# Binding a winged helix domain with a small protein

The surface this binder covers consists of one face of a helix, a short stretch of strand and the adjoining loops. It belongs to a winged helix DNA-binding domain-containing protein from Micromonosporaceae.

Target sequence: MEAVLNRPTSARRRIYQALVEQPGRQWTVGTLTEALKIHASVKETTVRDAVNLLLSLRLVDLVPHQRAMTISLTASGERALIVALRPARTQKGA

Starting minibinder, 66 residues: EIRWWRFQFERREGDRLLNFYFFISSRGNVDVYSPDAGINEKFTVKKKLTEAQARAVAEDFLRRHQ

This is the structural model for those sequences.
């Protein structure tokens, strides 16, 4: 379990959702940022930070032979992000 | 043919263990990520790199950022 993925911000949630919706897709930070513009802008630096986090955790892999840093979701990454995207258990604490 | 490498280094500072991650291409593109150190940077080395040279780029970065 990756605790750093718990309770993602709104921006992080959108990033994770885009990745799991197209799990076989190969992305750069730029193409992922462009794909997210449809609903609300997410800053490219926010996308890059999320991508680097996922790379550090080996939840995405570097795609070989690409001019730009290009990533794709791993099987373990898909499972982890699906868990991270689960709705929080009830909003009330007490 | 473009290659990408991943390097991970640990640095102990007192009781803290800092992780540094580098994602470096054979064309000299460098991404550096260390959330514990507040680092999230990218830069370009304008030359073709071997894996050994890419590792040296990462090690030089670590030396300069103590």
């Amino acid at each position: 379990m990756e605790a750093v993925l718990n309770r993602p911000t709104s921006a992080r949630r959108r990033i994770y959702q885009a990745l799991v919706e197209q799990p076989g897709r190969q992305w750069t930070v730029g193409t992922l940022t462009e794909a997210l513009k449809i609903h609300a802008s997410v800053k490219e630096t926010t996308v890059r930070d999320a991508v680097n986090l996922l790379l550090s955790l080996r939840l995405v892999d570097l795609v070989p032979h690409q001019r730009a840093m290009t990533i794709s979701l791993t099987a373990s990454g898909e499972r982890a992000l699906i868990v991270a995207l689960r709705p929080a258990r009830t909003q009330k604490g007490a | 043919e473009i290659r990408w490498w991943r390097f991970q280094f640990e640095r102990r500072e007192g009781d803290r263990l800092l992780n540094f991650y580098f994602f470096i291409s054979s064309r000299g593109n460098v991404d550096v990520y260390s959330p514990d150190a507040g680092i999230n940077e990218k830069f370009t080395v304008k030359k073709k790199l071997t894996e050994a040279q890419a590792r040296a780029v990462a090690e030089d970065f670590l030396r300069r950022h103590q």

Every structure and binding outcome here is a computed prediction, with no measurement behind it. Each candidate is made from the running best, initially the starting design, and compared with it.

1. What happens to binding if we introduce Y33R? Predicted binding falls sharply. Y33, on the binder's third strand, rests against N52, L53 and S56 of the target helix. With arginine there, the model finds no reliable binding position. The likely reason is that a flexible, charged chain cannot replace a broad ring lying on this uncharged patch. Y33 stays.

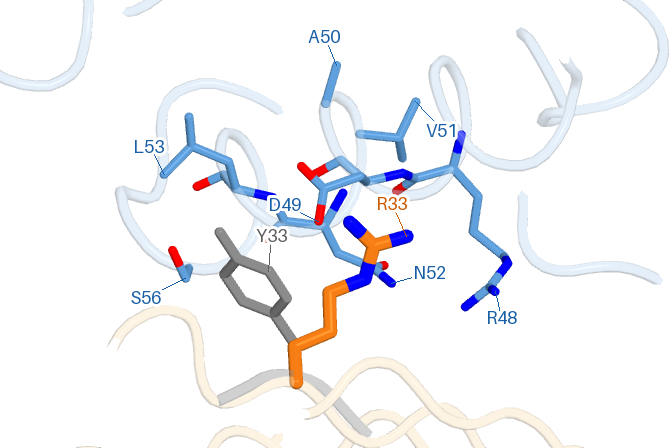
Y33R overlaid on the earlier pose near target N52, L53 and S56, with the old side chain gray, the new one orange and target residues blue. In every panel, a dashed line is a polar contact in that particular model; the description keeps to bonds found in a majority of the models.

2. Would you keep or drop a candidate with I2N, R6E and N40G? Drop it; modelled binding suffers badly. In the running best, I2 pairs its backbone with target H65, R6 hydrogen-bonds to the backbone of target S56, and N40 bonds to target R48, D49 and N52. Glutamate at position 6 might seem to suit nearby target R58, but the candidate has no dependable pose, and the three effects cannot be separated.

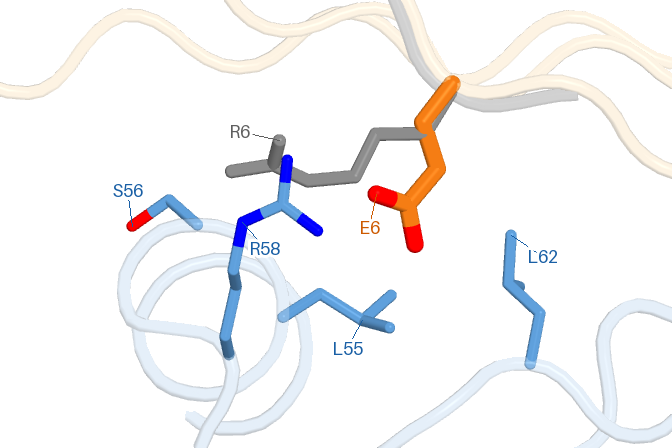
R6E superimposed on the earlier pose, beside target L55, S56, R58 and L62.

3. If we make R27K, do we lose affinity? Yes, predicted affinity falls. Binder loop residue R27 lies against target R67 despite their shared positive charge. Lysine keeps the like charge nearby but loses the packing, so it probably pays the electrostatic cost without the compensation. The running best stands.

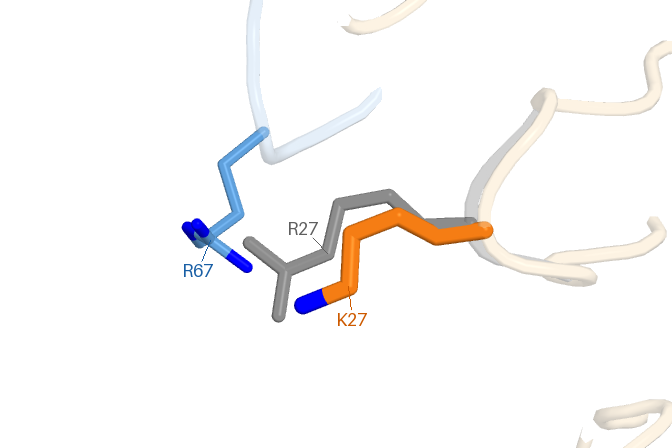
R27K beside target R67.

4. Is I2E with R6Y a good or bad idea for binding? A bad one; computed binding drops steeply. I2 normally nestles along target H65, Q66 and R67, while R6 reaches target S56 and R58. The candidate cannot be placed with confidence. Charging a packed hydrophobic position could be responsible, as could losing arginine's hydrogen bond.

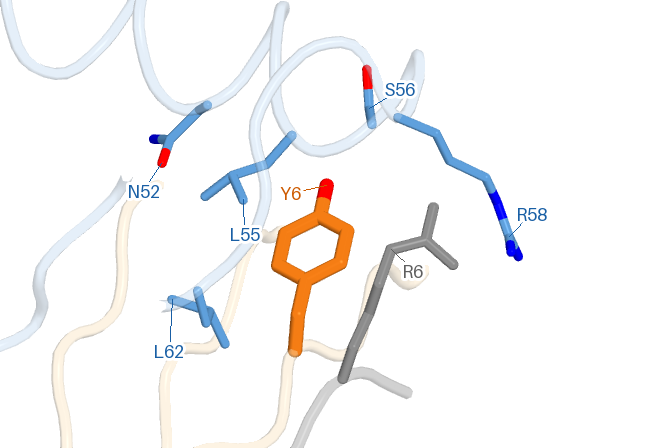
R6Y near target L55, S56 and R58.

5. How does binding respond to E1H and E41D? It is predicted to decrease. E1 packs against target H65 and hydrogen-bonds to it, whereas the new histidine offers only a bond from its backbone. Binder position 41 merely grazes target R48 in either form. Binder F23 gains contact with target N52, but the reduced packing at the N-terminus may outweigh that. Neither substitution is retained.

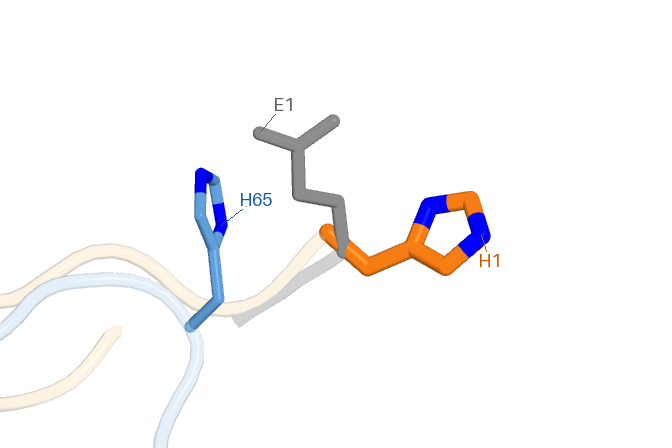
E1H next to target H65.

6. Should we keep I2K with W4H? No; expected binding is far weaker. W4, on the first strand, covers target L62, A68 and M69 and hydrogen-bonds to the backbone of target Q66, while I2 follows the same loop. No convincing complex emerges after the change. Both substitutions put more polar groups at packed positions, which plausibly explains their joint effect.

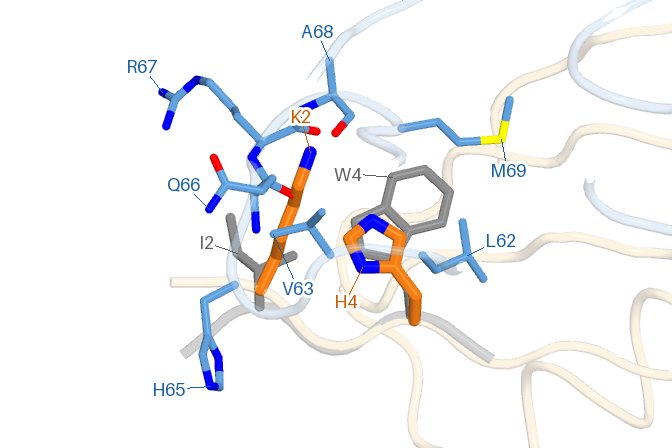
W4H and I2K overlaid on the earlier pose, by target L62 and the loop from H65 to M69.

7. Does K42R cost us affinity? No, predicted affinity rises. On the fourth strand, K42 scarcely reaches target R48, but arginine packs against it. Flat guanidinium groups can associate despite their like charges, which may account for the gain. It comes even though target R48 loses its salt bridge to binder D31 and its hydrogen bonds to binder N40. K42R joins the running best.

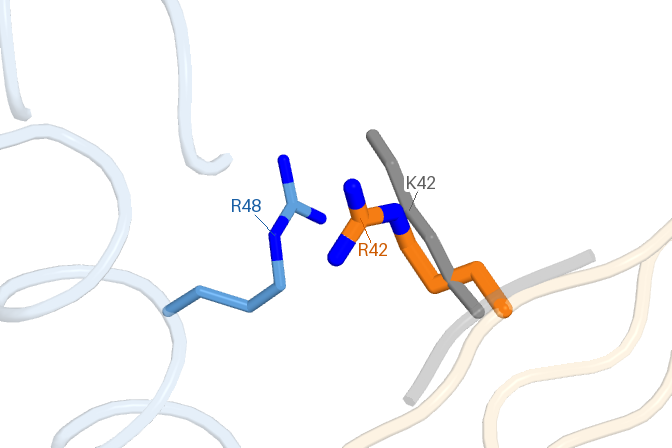
K42R alongside target R48.

8. Is it a good idea to combine F23N, R42D and H65Y in the binder? No; modelled binding drops a long way. F23, on the second strand, sits on target L55 and M69, and R42 leans on target R48. The binder's own H65 has no lasting target contact. The candidate's pose is uncertain, so a salt bridge from D42 cannot be assumed. Placing small, polar asparagine over a hydrophobic patch is one plausible cause.

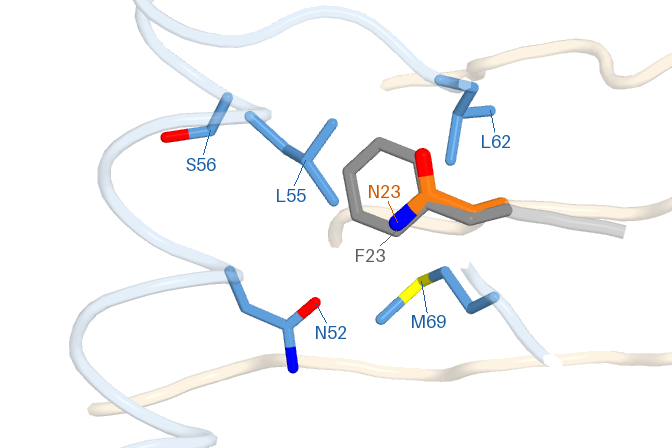
F23N facing target L55, L62 and M69.

9. What follows if we introduce R6Y and R42Y? Computed binding decreases greatly. The two arginines lie against target R58 and R48, respectively, and R6 also bonds to the backbone of target S56. Tyrosines would remove both like-charge pairings, yet they yield no trustworthy pose. The arginines' contacts appear, taken together, to be worth more than the repulsion costs.

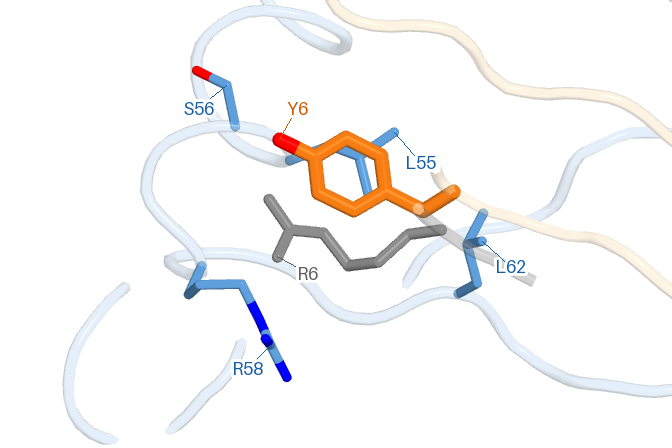
R6Y with target L55, S56, R58 and L62.

10. Would you keep or drop R27L with N29R? Keep it; predicted binding improves. Leucine packs against target R67 and removes a positive charge beside it. Position 29 hydrogen-bonds to that residue's backbone both before and after. Neutral packing at 27 is an attractive explanation, consistent with R27K, although it is not tested alone. Both substitutions carry forward.

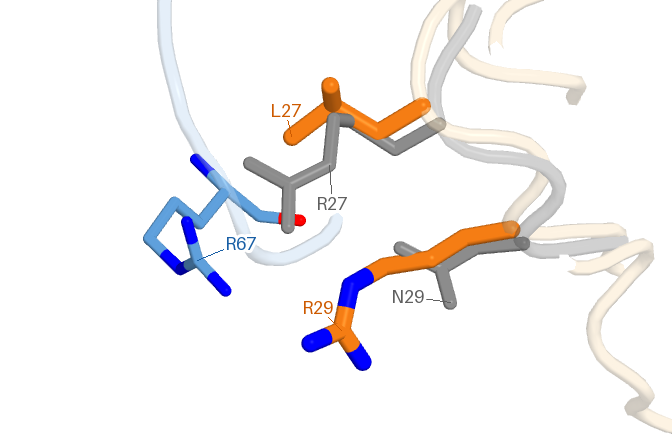
N29R and R27L around target R67.

11. If we make R42N, is affinity lost? Yes, modelled affinity falls. Asparagine still touches target R48 and relieves the like-charge pairing, so the contacts alone do not explain the loss. Arginine's reach and broad, flat tip may provide a fit that neither lysine nor asparagine matches. R42 stays.

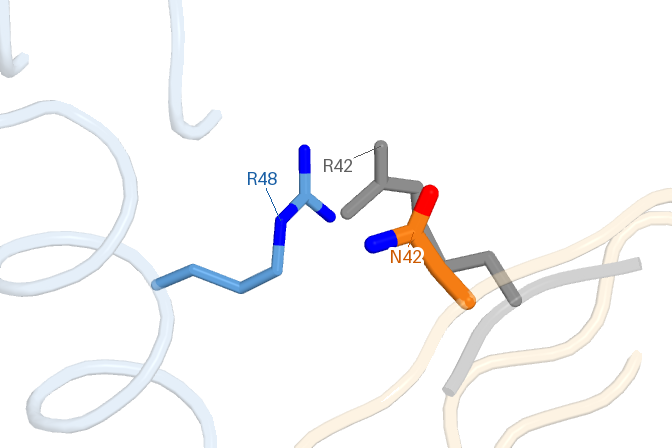
R42N beside target R48.

12. Are I2T and W4L good or bad for binding? Bad; the predicted drop is large. I2 and W4 hold the target loop from H65 to M69 along with target L62, and their replacements leave the binder without a well-defined placement. Leucine is hydrophobic, but it lacks tryptophan's area and hydrogen-bond donor. Threonine also gives up nonpolar surface, so either could contribute.

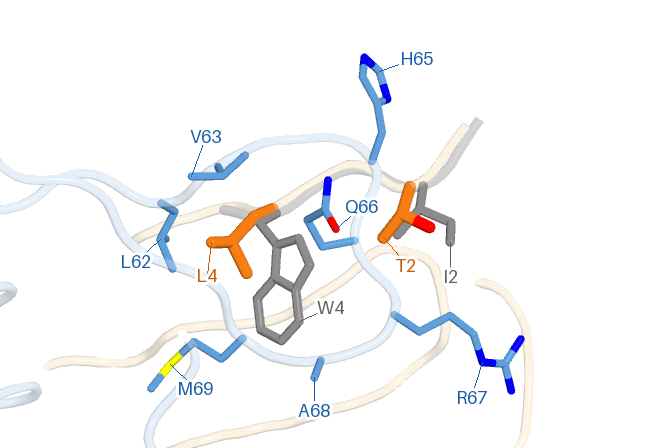
W4L and I2T superimposed on the earlier pose, near target L62 and H65 through M69.

13. What happens to binding with E1Q and R3Y? It is predicted to increase. Position 1 rests against target H65 as either glutamate or glutamine. R3 has no persistent partner on the target, whereas tyrosine also packs against H65. This added aromatic contact may supply the gain, though the substitutions are not separated. Both enter the running best.

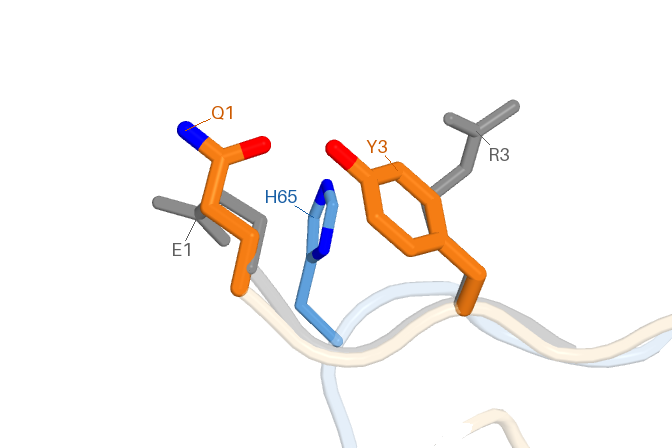
E1Q and R3Y around target H65.

14. Is Y21M with R42Q worth keeping? No; computed binding suffers heavily. Methionine preserves position 21's contact with target S56, and glutamine still meets target R48, but binder W4 loses its packing against target L62. The substitutions may shift how the binder's sheet sits, with effects beyond their immediate neighbours.

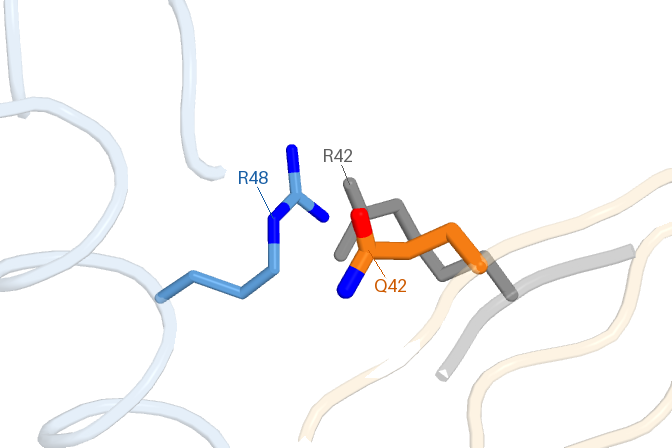
R42Q next to target R48.

15. Do we lose affinity with Q8H? No, predicted affinity is about the same. Neither side chain at this first-strand position makes sustained contact with the target, which fits the neutral result. The running best retains Q8.

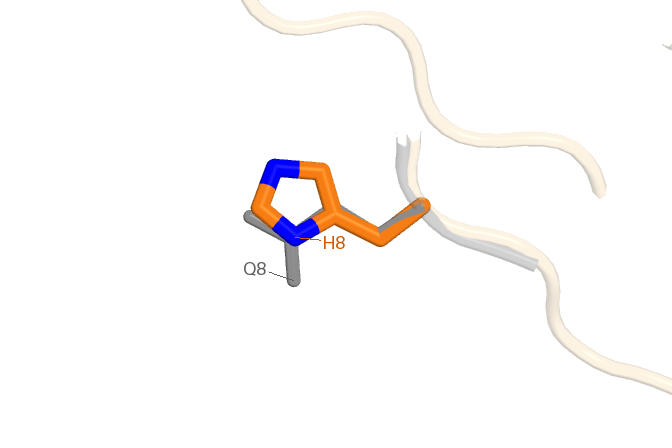
Q8H, with no target residue close enough to draw.

16. Are R29E, D31N and K48R in the binder a good idea? Yes, expected affinity rises. Position 29 gives up its packing and hydrogen bond at target R67 and now only brushes R67, A68 and M69. Position 31 stays against target M69 but loses its bond to target N52. Binder position 48 has no steady target contact either way. These contacts do not explain the gain, though less positive charge near target R67 might help. All three substitutions carry forward.

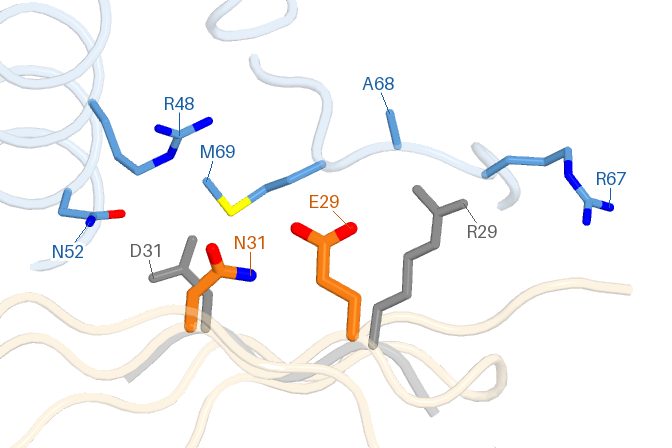
D31N and R29E near target N52, R67, A68 and M69.

17. What do W4Y and F23L do to binding? Modelled binding decreases sharply. W4 and F23 share target M69, with W4 also covering target L62 and A68, and F23 covering target L55. The smaller pair gives no reliable pose, suggesting that this patch needs size and shape as well as hydrophobicity. The original rings stay.

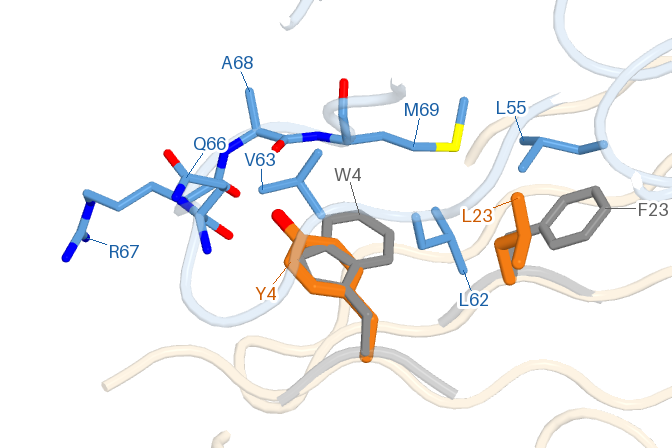
W4Y and F23L overlaid on the earlier pose, by target L55, L62, A68 and M69.

18. Would you keep or drop Y21D with R42V? Drop it; predicted binding is much weaker. Aspartate hardly reaches target S56, where tyrosine packs, although valine still contacts target R48. Binder W4 also loses target L62, and binder R6 no longer packs against target R58. As with Y21M and R42Q, changing these two positions seems to disturb the wider fit.

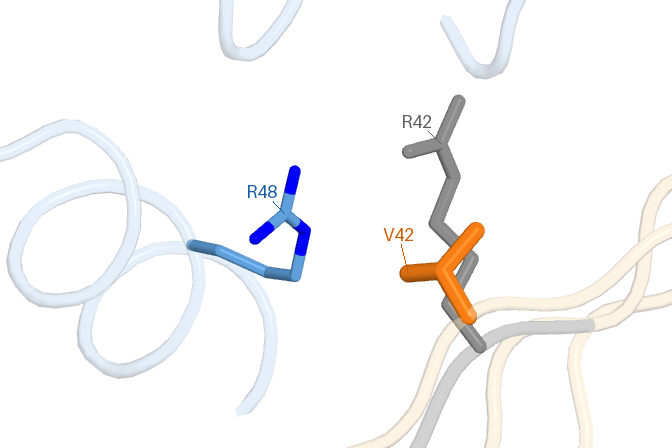
R42V alongside target R48.

The overall best is candidate 16, predicted to bind far better than the starting design and with a confidently modelled interface. It carries E1Q, R3Y, R27L, N29E, D31N, K42R and K48R.

Its sequence: QIYWWRFQFERREGDRLLNFYFFISSLGEVNVYSPDAGINERFTVKKRLTEAQARAVAEDFLRRHQ

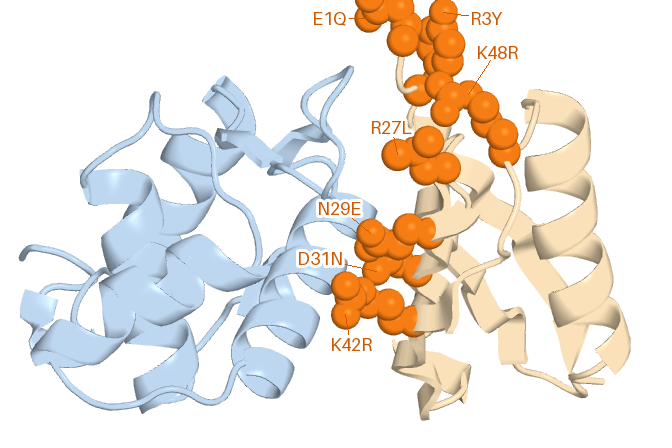
The whole final complex, with the target pale blue, the binder pale orange and side chains that differ from the start as orange spheres.

Against this target, the predictions favor large aromatic side chains at the centre of the interface: binder W4 and F23 over target L55, L62, A68 and M69, with binder Y21 and Y33 against the helix. Of these, only Y33 is tested alone. Along the target loop, they favor hydrophobic I2 with its backbone paired to target H65, Q1 and Y3 around that histidine, and neutral L27 against target R67.

The favored polar contacts come from binder R6, bonding to the backbone of target S56, and N40, bonding to target D49 and N52. Arginine is the best residue tried at binder position 42, despite facing target R48. E29 and N31 are supported only as part of a combined change. The predictions argue against shrinking the aromatic residues, putting charged or small polar groups at the hydrophobic positions, and replacing a well-packed arginine merely because a like charge lies nearby.